# Swapping residues in an antibody against a Dysgonomonas homeodomain protein

The target was the homeodomain phBC6A51-type domain-containing protein from Dysgonomonas.

Target sequence: MKYTNKTATRIIEMIEQDLFGVSEICKIVNINPKTFYHWKKTRPEFNEAVDNAITLREETLVASARIGLKQLLEGYVQKIIEH

Starting antibody Fv, numbered sequentially along each chain: VH: EVQLQQSGAELVKPGASVKLSCTASGFILPRHIIHWVKQRPEQGLEWIGRIFARSGPTKYDPKFQGKATITADTSSNTAYLQLSSLTSEDTAVYYCARSYRLIYWGQGTTLTVSS VL: DIVLTQSQKFMSTSVGDRVSVTCKASQNVLFFLAWYQQKPGQSPKALIYSSDKRHSGVPDRFTGSGSGTDFTLTISNVQSEDLAEYFCQQSFSMLFTFGGGTKLEIK

Predicted starting complex, target first:
């Protein structure tokens, strides 16, 4: 999979929301985990964005918002599985 | 309905301090991020900083380090912006805003620093 | 600091026209760019998030585009109530920054 701003943004958003681990995110966006860590190492903006997303996730209490977002993501994950 | 109600206009002397308030309704403040933004006509919008209201961590633009202090009181569902050592450069409208995406904005508080 | 540059400070247009407001970032911000509308005497109102997604209640004539460093807010079929200042804002960094603004005048 080629690195694109769209794929990078999708990964960052999923990290922020704490709904999936890295291996699961990689399956959703169709990359292997080696590719994820390679991008983190070689792309400064991706590395910074991942670190910022982890910080946001750890400092944010979003439990009440999670229910609505979970319904949206479950539809998205189901769509990905069908491919 | 989500609302952020800000305190009324302030007129203060140079060298003083002021504490502006932002009270949330329609949501529970501790579960959210509250941001503060300064607006002057010729300088546009300047982000001051934010607070994670439950746990308390703050982050500030370096220009406001030492000038601004952001706090939150979960019992009153209110966030605060304290400005110290006021000068004429602090005369502005100050907004609070909720959420990582700055979707919900308060109505603004006008601060005038005058001799 | 991530600098956002809106190169046109003022723009003039007519009702029914199409106008584009640009924003350039000093570094790659992926899709983490938002657009705000501020009418005279009012607080800012969120129009666009994640570069190209409209907030609820925002008319279809407002569209956002771009990623990385170059972003555009396009207003099609401009209406008289679109008289406002438009700001971009990045949320890529934990240190948010705003563009300098673009004032749209309606002839």
């Amino acid at each position: 999979m080629k690195y694109t701003n769209k794929t990078a943004t999708r990964i960052i958003e999923m990290i922020e929301q704490d709904l999936f681990g890295v291996s699961e995110i990689c399956k959703i966006v169709n990359i292997n985990p080696k590719t994820f860590y390679h991008w983190k190492k070689t792309r400064p903006e991706f590395n910074e964005a991942v670190d910022n997303a982890i910080t946001l996730r750890e400092e944010t209490l979003v439990a009440s918002a999670r229910i609505g977002l979970k319904q949206l993501l479950e539809g998205y994950v189901q769509k990905i599985i069908e491919h | 309905e989500v609302q952020l109600q800000q305190s009324g206009a302030e007129l203060v002397k140079p060298g003083a301090s002021v504490k502006l308030s932002c009270t949330a309704s329609g949501f529970i403040l501790p579960r959210h991020i509250i941001h503060w933004v300064k607006q002057r006509p010729e300088q546009g919008l300047e982000w001051i900083g934010r607070i994670f209201a439950r746990s308390g961590p703050t982050k500030y633009d370096p220009k406001f380090q030492g000038k601004a202090t952001i706090t939150a009181d979960t019992s009153s569902n209110t966030a605060y912006l304290q400005l110290s050592s006021l000068t004429s450069e602090d005369t502005a409208v100050y907004y609070c805003a909720r959420s990582y995406r700055l979707i919900y904005w308060g109505q603004g508080t006008t601060l005038t620093v005058s001799s | 600091d991530i600098v956002l540059t809106q190169s046109q400070k003022f723009m003039s247009t007519s009702v029914g026209d199409r106008v584009s407001v640009t924003c350039k970032a000093s570094q790659n911000v992926l899709f983490f760019l938002a657009w705000y509308q501020q009418k005279p005497g009012q607080s800012p109102k969120a129009l666009i998030y994640s570069s190209d997604k409209r907030h609820s209640g925002v008319p279809d004539r407002f569209t956002g585009s771009g990623s990385g460093t170059d972003f555009t807010l396009t207003i099609s079929n401009v209406q008289s109530e679109d008289l406002a200042e438009y700001f971009c804002q990045q949320s890529f960094s934990m240190l948010f920054t705003f563009g300098g603004g673009t004032k749209l005048e309606i002839k």

All structures and binding changes here were predicted by computer, and none was measured.

## Light F32L

Light F32, in CDR-L1, rested against target T9 and I12. With leucine there, the antibody was predicted to bind far worse and had no reliable pose. The broad aromatic ring probably covered this patch better than a smaller, branched side chain could.

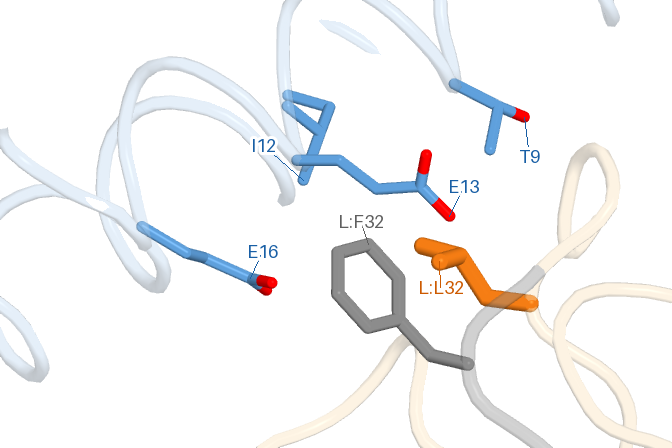
Light F32L near target T9, I12, E13 and E16, with the old side chain gray, the new one orange and target residues blue. Throughout, dashed lines are the polar contacts of just the one model drawn; a bond that most other predictions lack is treated as absent in the text.

## Heavy A53L

Heavy A53, in CDR-H2, had no lasting contact with the target. The calculation strongly disfavored leucine and could not place the mutant with confidence. Contacts did not explain this, though the extra bulk may have disturbed the loop.

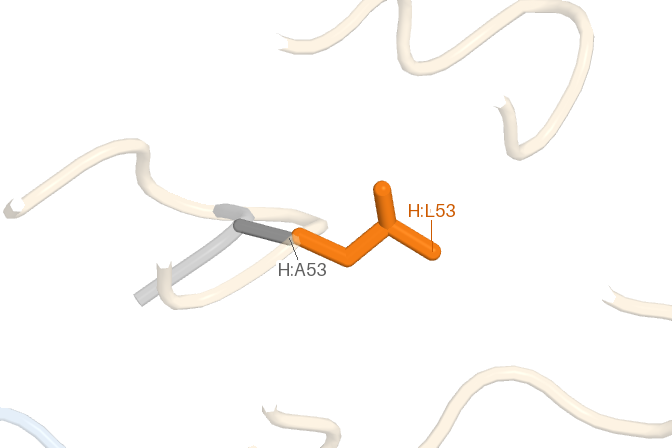
Heavy A53L overlaid on the parent's pose, with no target residue close enough to show.

## Light F31L

Light F31 lay against target N5, K6 and T9, and its backbone hydrogen-bonded to T9. The leucine mutant was a far better predicted binder and became the parent.

Leucine gave up K6 but kept the other contacts. Light L30 gained target E45 and light S50 hydrogen-bonded to target E13, while light N28 lost its bond to target N5. A slimmer side chain may have let the light chain settle more snugly.

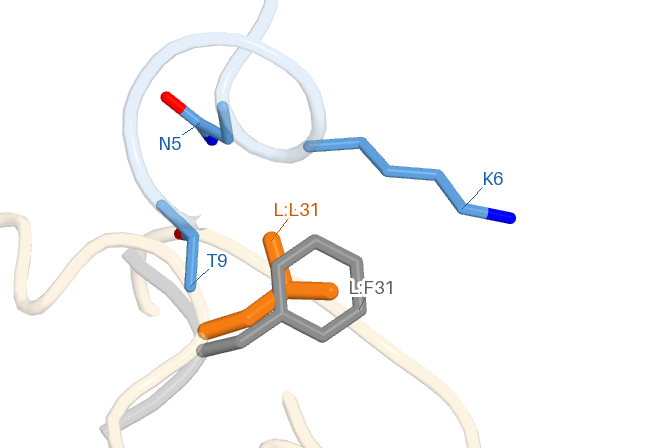
Light F31L beside target N5, K6 and T9.

## Heavy F52N/light L31N

Heavy F52 touched target E59, while light L31 sat against target N5 and T9 with its backbone bond to T9. The paired asparagines were predicted to destabilize the complex severely, and no dependable pose emerged. Both swaps replaced nonpolar surface with a polar amide, so this mutant alone could not show which mattered.

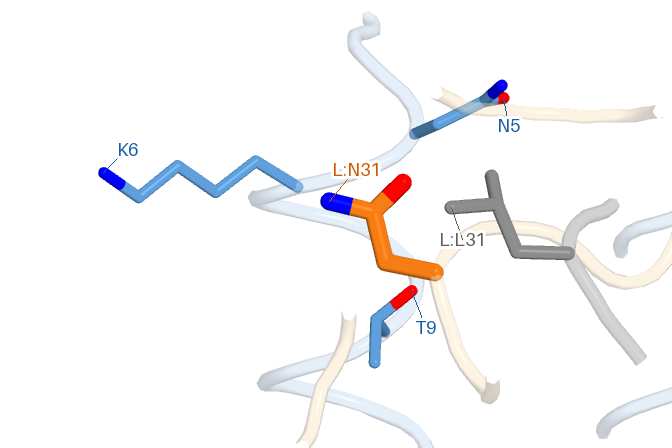
Light L31N with target N5, K6 and T9.

## Heavy F52N/Y100L and light L31M/M94L

Heavy F52 and Y100 contacted target E59 and L56, respectively. Light L31 met target N5 and T9, and light M94, in CDR-L3, touched target N52. The combination was favored by the calculation, and all four swaps were carried forward.

The pose shifted. Heavy N52 met target A63, and heavy L100 had no steady partner. Light M31 added target K6 to the existing contacts, while light L94 spread across target N52, T55 and L56. That wider nonpolar packing may have helped, though no swap was isolated. Since F52N was tolerated here, L31N became the likelier cause of the previous loss.

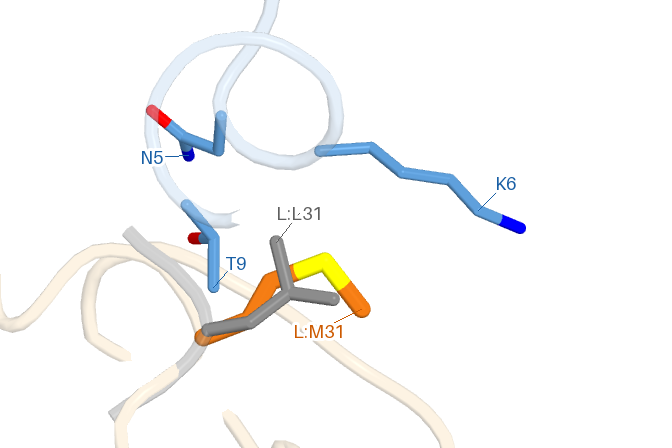
Light L31M against target N5, K6 and T9.

## Heavy P57N/light M31H

Heavy P57 had no regular target partner in this parent, whereas light M31 lay along target N5, K6 and T9. The mutant was predicted to bind worse and was set aside.

Histidine kept the same contacts, including the backbone bond to target T9, and heavy N57 gained none, so the contacts left the loss unexplained. A polar ring may have fitted less well, or removing proline may have loosened CDR-H2.

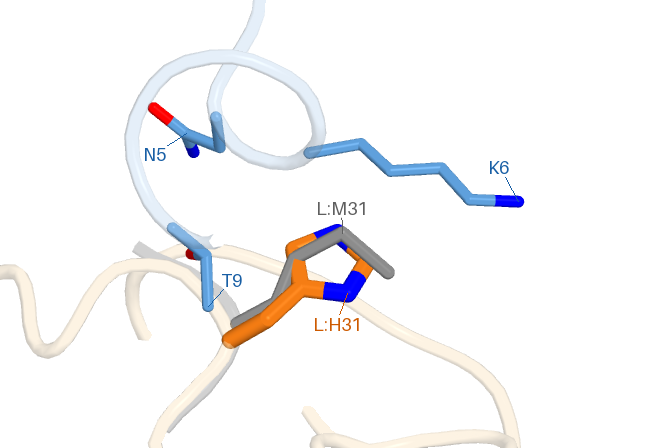
Light M31H alongside target N5, K6 and T9.

## Heavy S55F/R101N and light F32L/F92H

Heavy S55 made no steady contact, and heavy R101 formed a salt bridge with target E16. Light F32 covered target T9, I12 and E13. Light F92 lay across target E45, E48 and A49, its backbone bonded to target N52. Together, the swaps were expected to hurt.

Heavy F55 reached target V62, but the salt bridge vanished, light L32 missed target E13, and light L30 lost target N5. Light H92 retained E48 and the N52 bond but traded packing on E45 and A49 for a hydrogen bond to E45's backbone. The losses probably outweighed the additions.

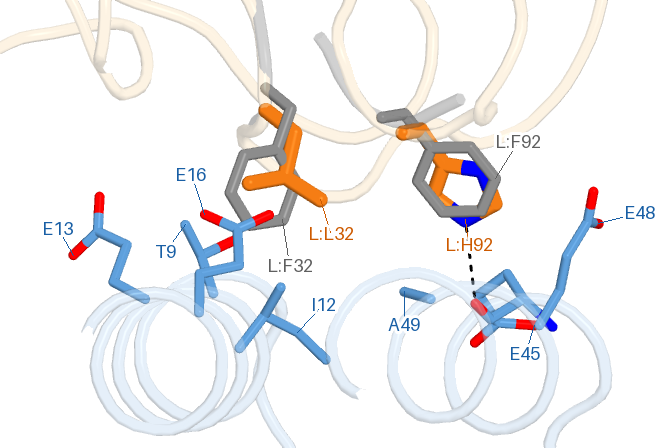
Light F92H and F32L among target T9, I12, E13, E16, E45, E48 and A49.

## Heavy R54H/light V29I

Heavy R54 leaned on target A63 and I67, while light V29 had no consistent target contact. This pair was predicted to stabilize the complex, making the mutant the new parent.

The pose moved, and neither new side chain held a steady contact. Any benefit was probably indirect, perhaps through loop shape, and could not be assigned to either swap.

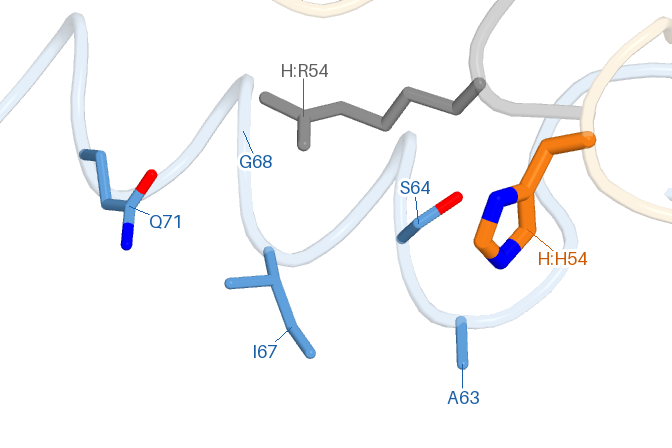
Heavy R54H near target A63, S64, I67, G68 and Q71.

## Light H55E

Light H55, in CDR-L2, did not engage the target. Predicted binding was essentially unchanged with glutamate, so the parent stayed. The new residue also found no partner, suggesting that its charge lay too far from the interface to matter.

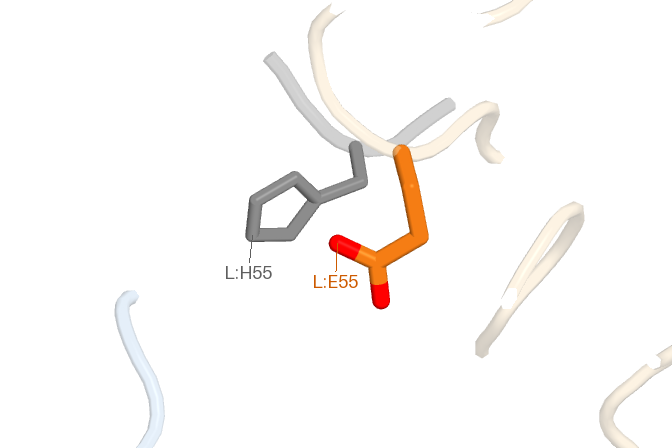
Light H55E, with no target residue near enough to draw.

## Heavy P57L/light L30K

Heavy P57 lacked a steady contact, but light L30 nestled among target N5, A8 and E45. The mutant was a much poorer predicted binder, with no trustworthy pose. Lysine might seem a match for target E45, but its charge may have been costly in a site that leucine filled by packing. The loss of proline could also have contributed.

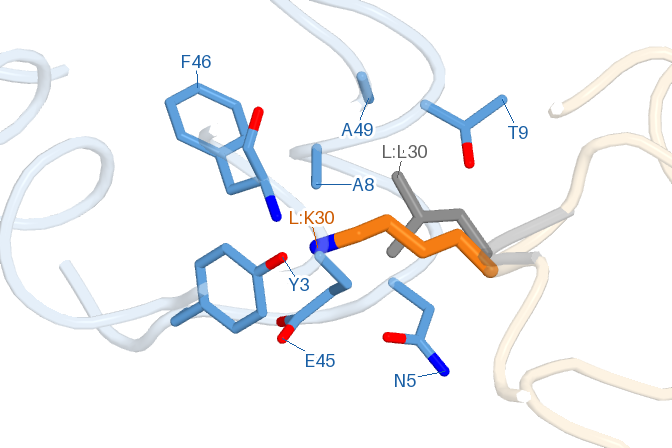
Light L30K overlaid on the parent's pose, near target Y3, N5, A8, T9, E45, F46 and A49.

## Light F92S

Light F92 spanned target E45, E48 and A49 and made a backbone hydrogen bond to target N52. Serine was expected to hurt considerably.

Only the backbone bond survived at this position, and the pose shifted, bringing heavy H54 against target A63 and R66. This single swap suggested that the ring, lying along the helix over alanine and the glutamates' carbon stems, was a major anchor.

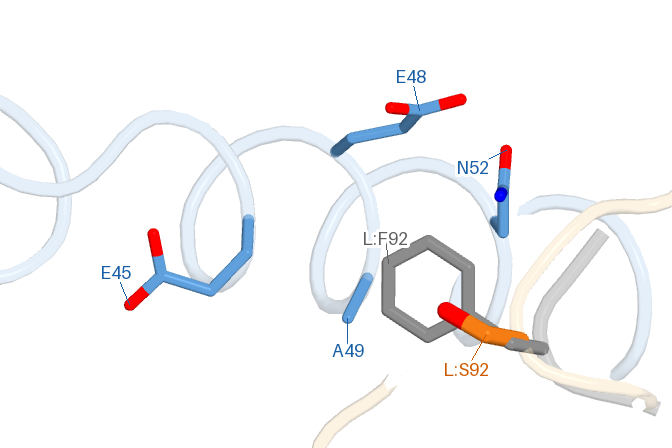
Light F92S beside target E45, E48, A49 and N52.

## Light F32V/L94H

Light F32 contacted target T9, I12 and E13, and light L94 contacted target N52, T55 and L56. The calculation disfavored the double swap.

Valine only grazed T9 and I12, histidine only brushed N52, and light L30 lost target E45. Thinner nonpolar packing at both sites was the likely cause.

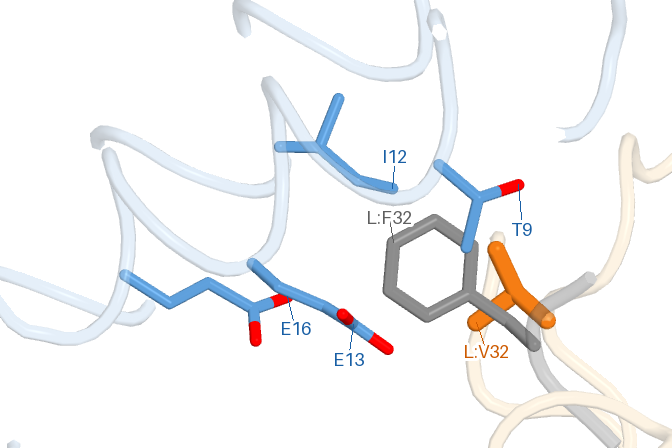
Light F32V near target T9, I12, E13 and E16.

## Light K53R/F96Y

Light K53 formed a salt bridge with target E13, while light F96 had no stable contact. The mutant was predicted to bind about as well as the parent and was not adopted.

Neither new residue engaged the target steadily. The salt bridge therefore seemed dispensable, as exposed ion pairs often are, unless tyrosine offset its loss.

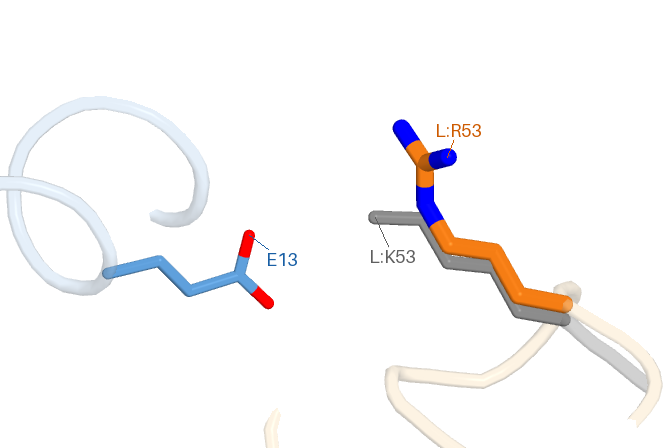
Light K53R with target E13.

## Light L30I/L94Y

Light L30 touched target N5, A8 and E45, and light L94 lay over target N52, T55 and L56. These swaps were predicted to destabilize the complex greatly.

Isoleucine lost A8, and tyrosine held no steady contact. Heavy I33 also left target T60, heavy N52 lost a hydrogen bond to target E59's backbone, and light M31 lost its bond to target T9. Such scattered losses suggested that a poorly fitting shape at one or both sites had unseated the antibody.

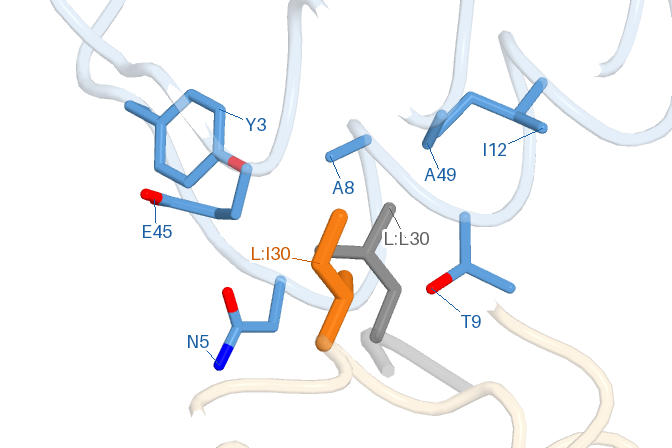
Light L30I among target Y3, N5, A8, T9, I12, E45 and A49.

## Heavy R31K/S55R and light L30R/F92L

Heavy R31 and S55 had no regular partners. Light L30 packed against target N5, A8 and E45, and light F92 against target E45, E48 and A49. The mutant was predicted to bind much worse, and its pose was uncertain. Charging light position 30 and removing the ring at 92 were plausible causes, though neither was isolated.

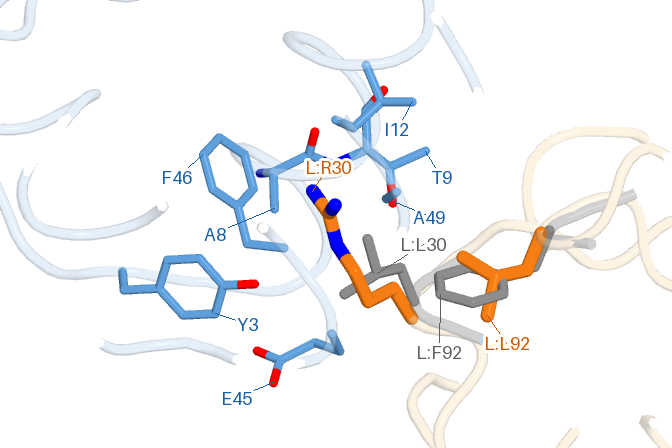
Light L30R and F92L overlaid on the parent's pose, near target A8, T9, I12, E45, F46 and A49.

## Heavy R31D/light F32L

Heavy R31 did not engage the target, while light F32 rested on target T9, I12 and E13. The result was a poorer predicted binder.

Aspartate found no partner, leucine fell short of E13, and light L30 lost target N5. A new salt bridge from heavy R101 to target E13 apparently did not compensate. The loss agreed with the earlier result for F32L alone.

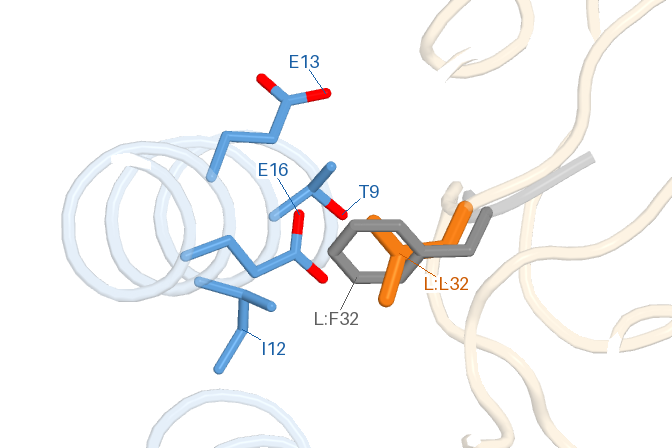
Light F32L against target T9, I12, E13 and E16.

## Light L94S

Light L94 covered target N52, T55 and L56. Serine was strongly disfavored by the calculation and made only a glancing contact with N52. Small and polar, it probably left the nonpolar surfaces of T55 and L56 uncovered.

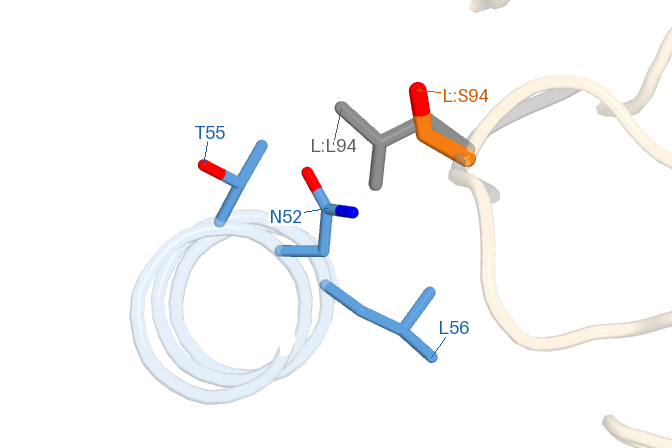
Light L94S near target N52, T55 and L56.

## Heavy R31D/H54R and light S51A/L94S

Heavy R31, heavy H54 and light S51 had no steady contacts, whereas light L94 sat on target N52, T55 and L56. This set was expected to hurt badly.

None of the new residues held onto the target, and heavy R101 lost its salt bridge with target E16. L94S could have accounted for the drop, given its effect alone.

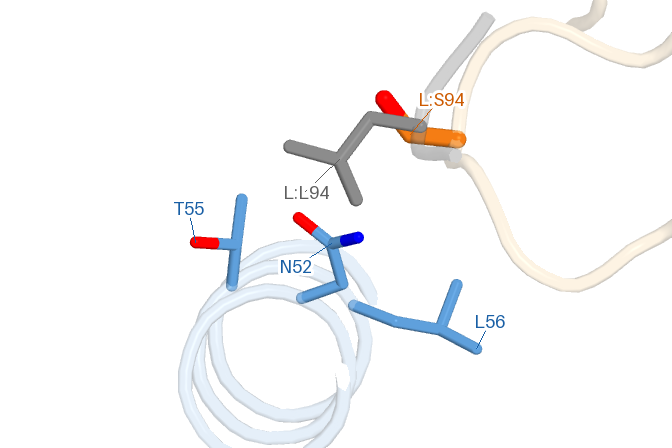
Light L94S in the combined mutant, with target N52, T55 and L56.

## The resulting antibody

The best design carried heavy F52N/R54H/Y100L and light V29I/F31M/M94L. It was predicted to bind far better than the starting antibody, with a confidently modelled interface.

Final sequence: VH: EVQLQQSGAELVKPGASVKLSCTASGFILPRHIIHWVKQRPEQGLEWIGRINAHSGPTKYDPKFQGKATITADTSSNTAYLQLSSLTSEDTAVYYCARSLRLIYWGQGTTLTVSS VL: DIVLTQSQKFMSTSVGDRVSVTCKASQNILMFLAWYQQKPGQSPKALIYSSDKRHSGVPDRFTGSGSGTDFTLTISNVQSEDLAEYFCQQSFSLLFTFGGGTKLEIK

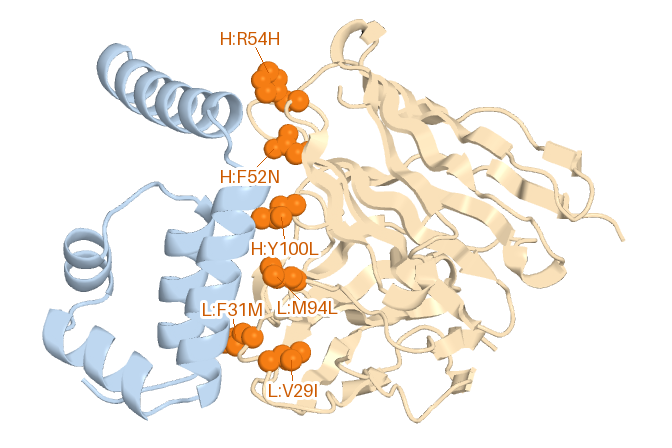
The final complex, with the target pale blue, the antibody pale orange and the changed side chains as orange spheres.

## What this target wants

The predictions favored well-fitted nonpolar side chains from the light chain against the target's helices. Single swaps supported phenylalanine at light 32 over target T9, I12 and E13, phenylalanine at light 92 over target E45, E48 and A49, and leucine at light 94 over target N52, T55 and L56. Light 31 did best with leucine or methionine beside target N5 and T9. Leucine was also preferred at light 30, although its replacements always came with other swaps.

Around this core, heavy I33 and L100 touched target T60 and L56, and heavy R50 and R101 paired with target E59 and E16, but their individual worth was untested. The calculations argued against shrinking the light chain's anchors, making them polar or charged, or enlarging heavy A53, and new polar contacts did not appear to repay lost packing.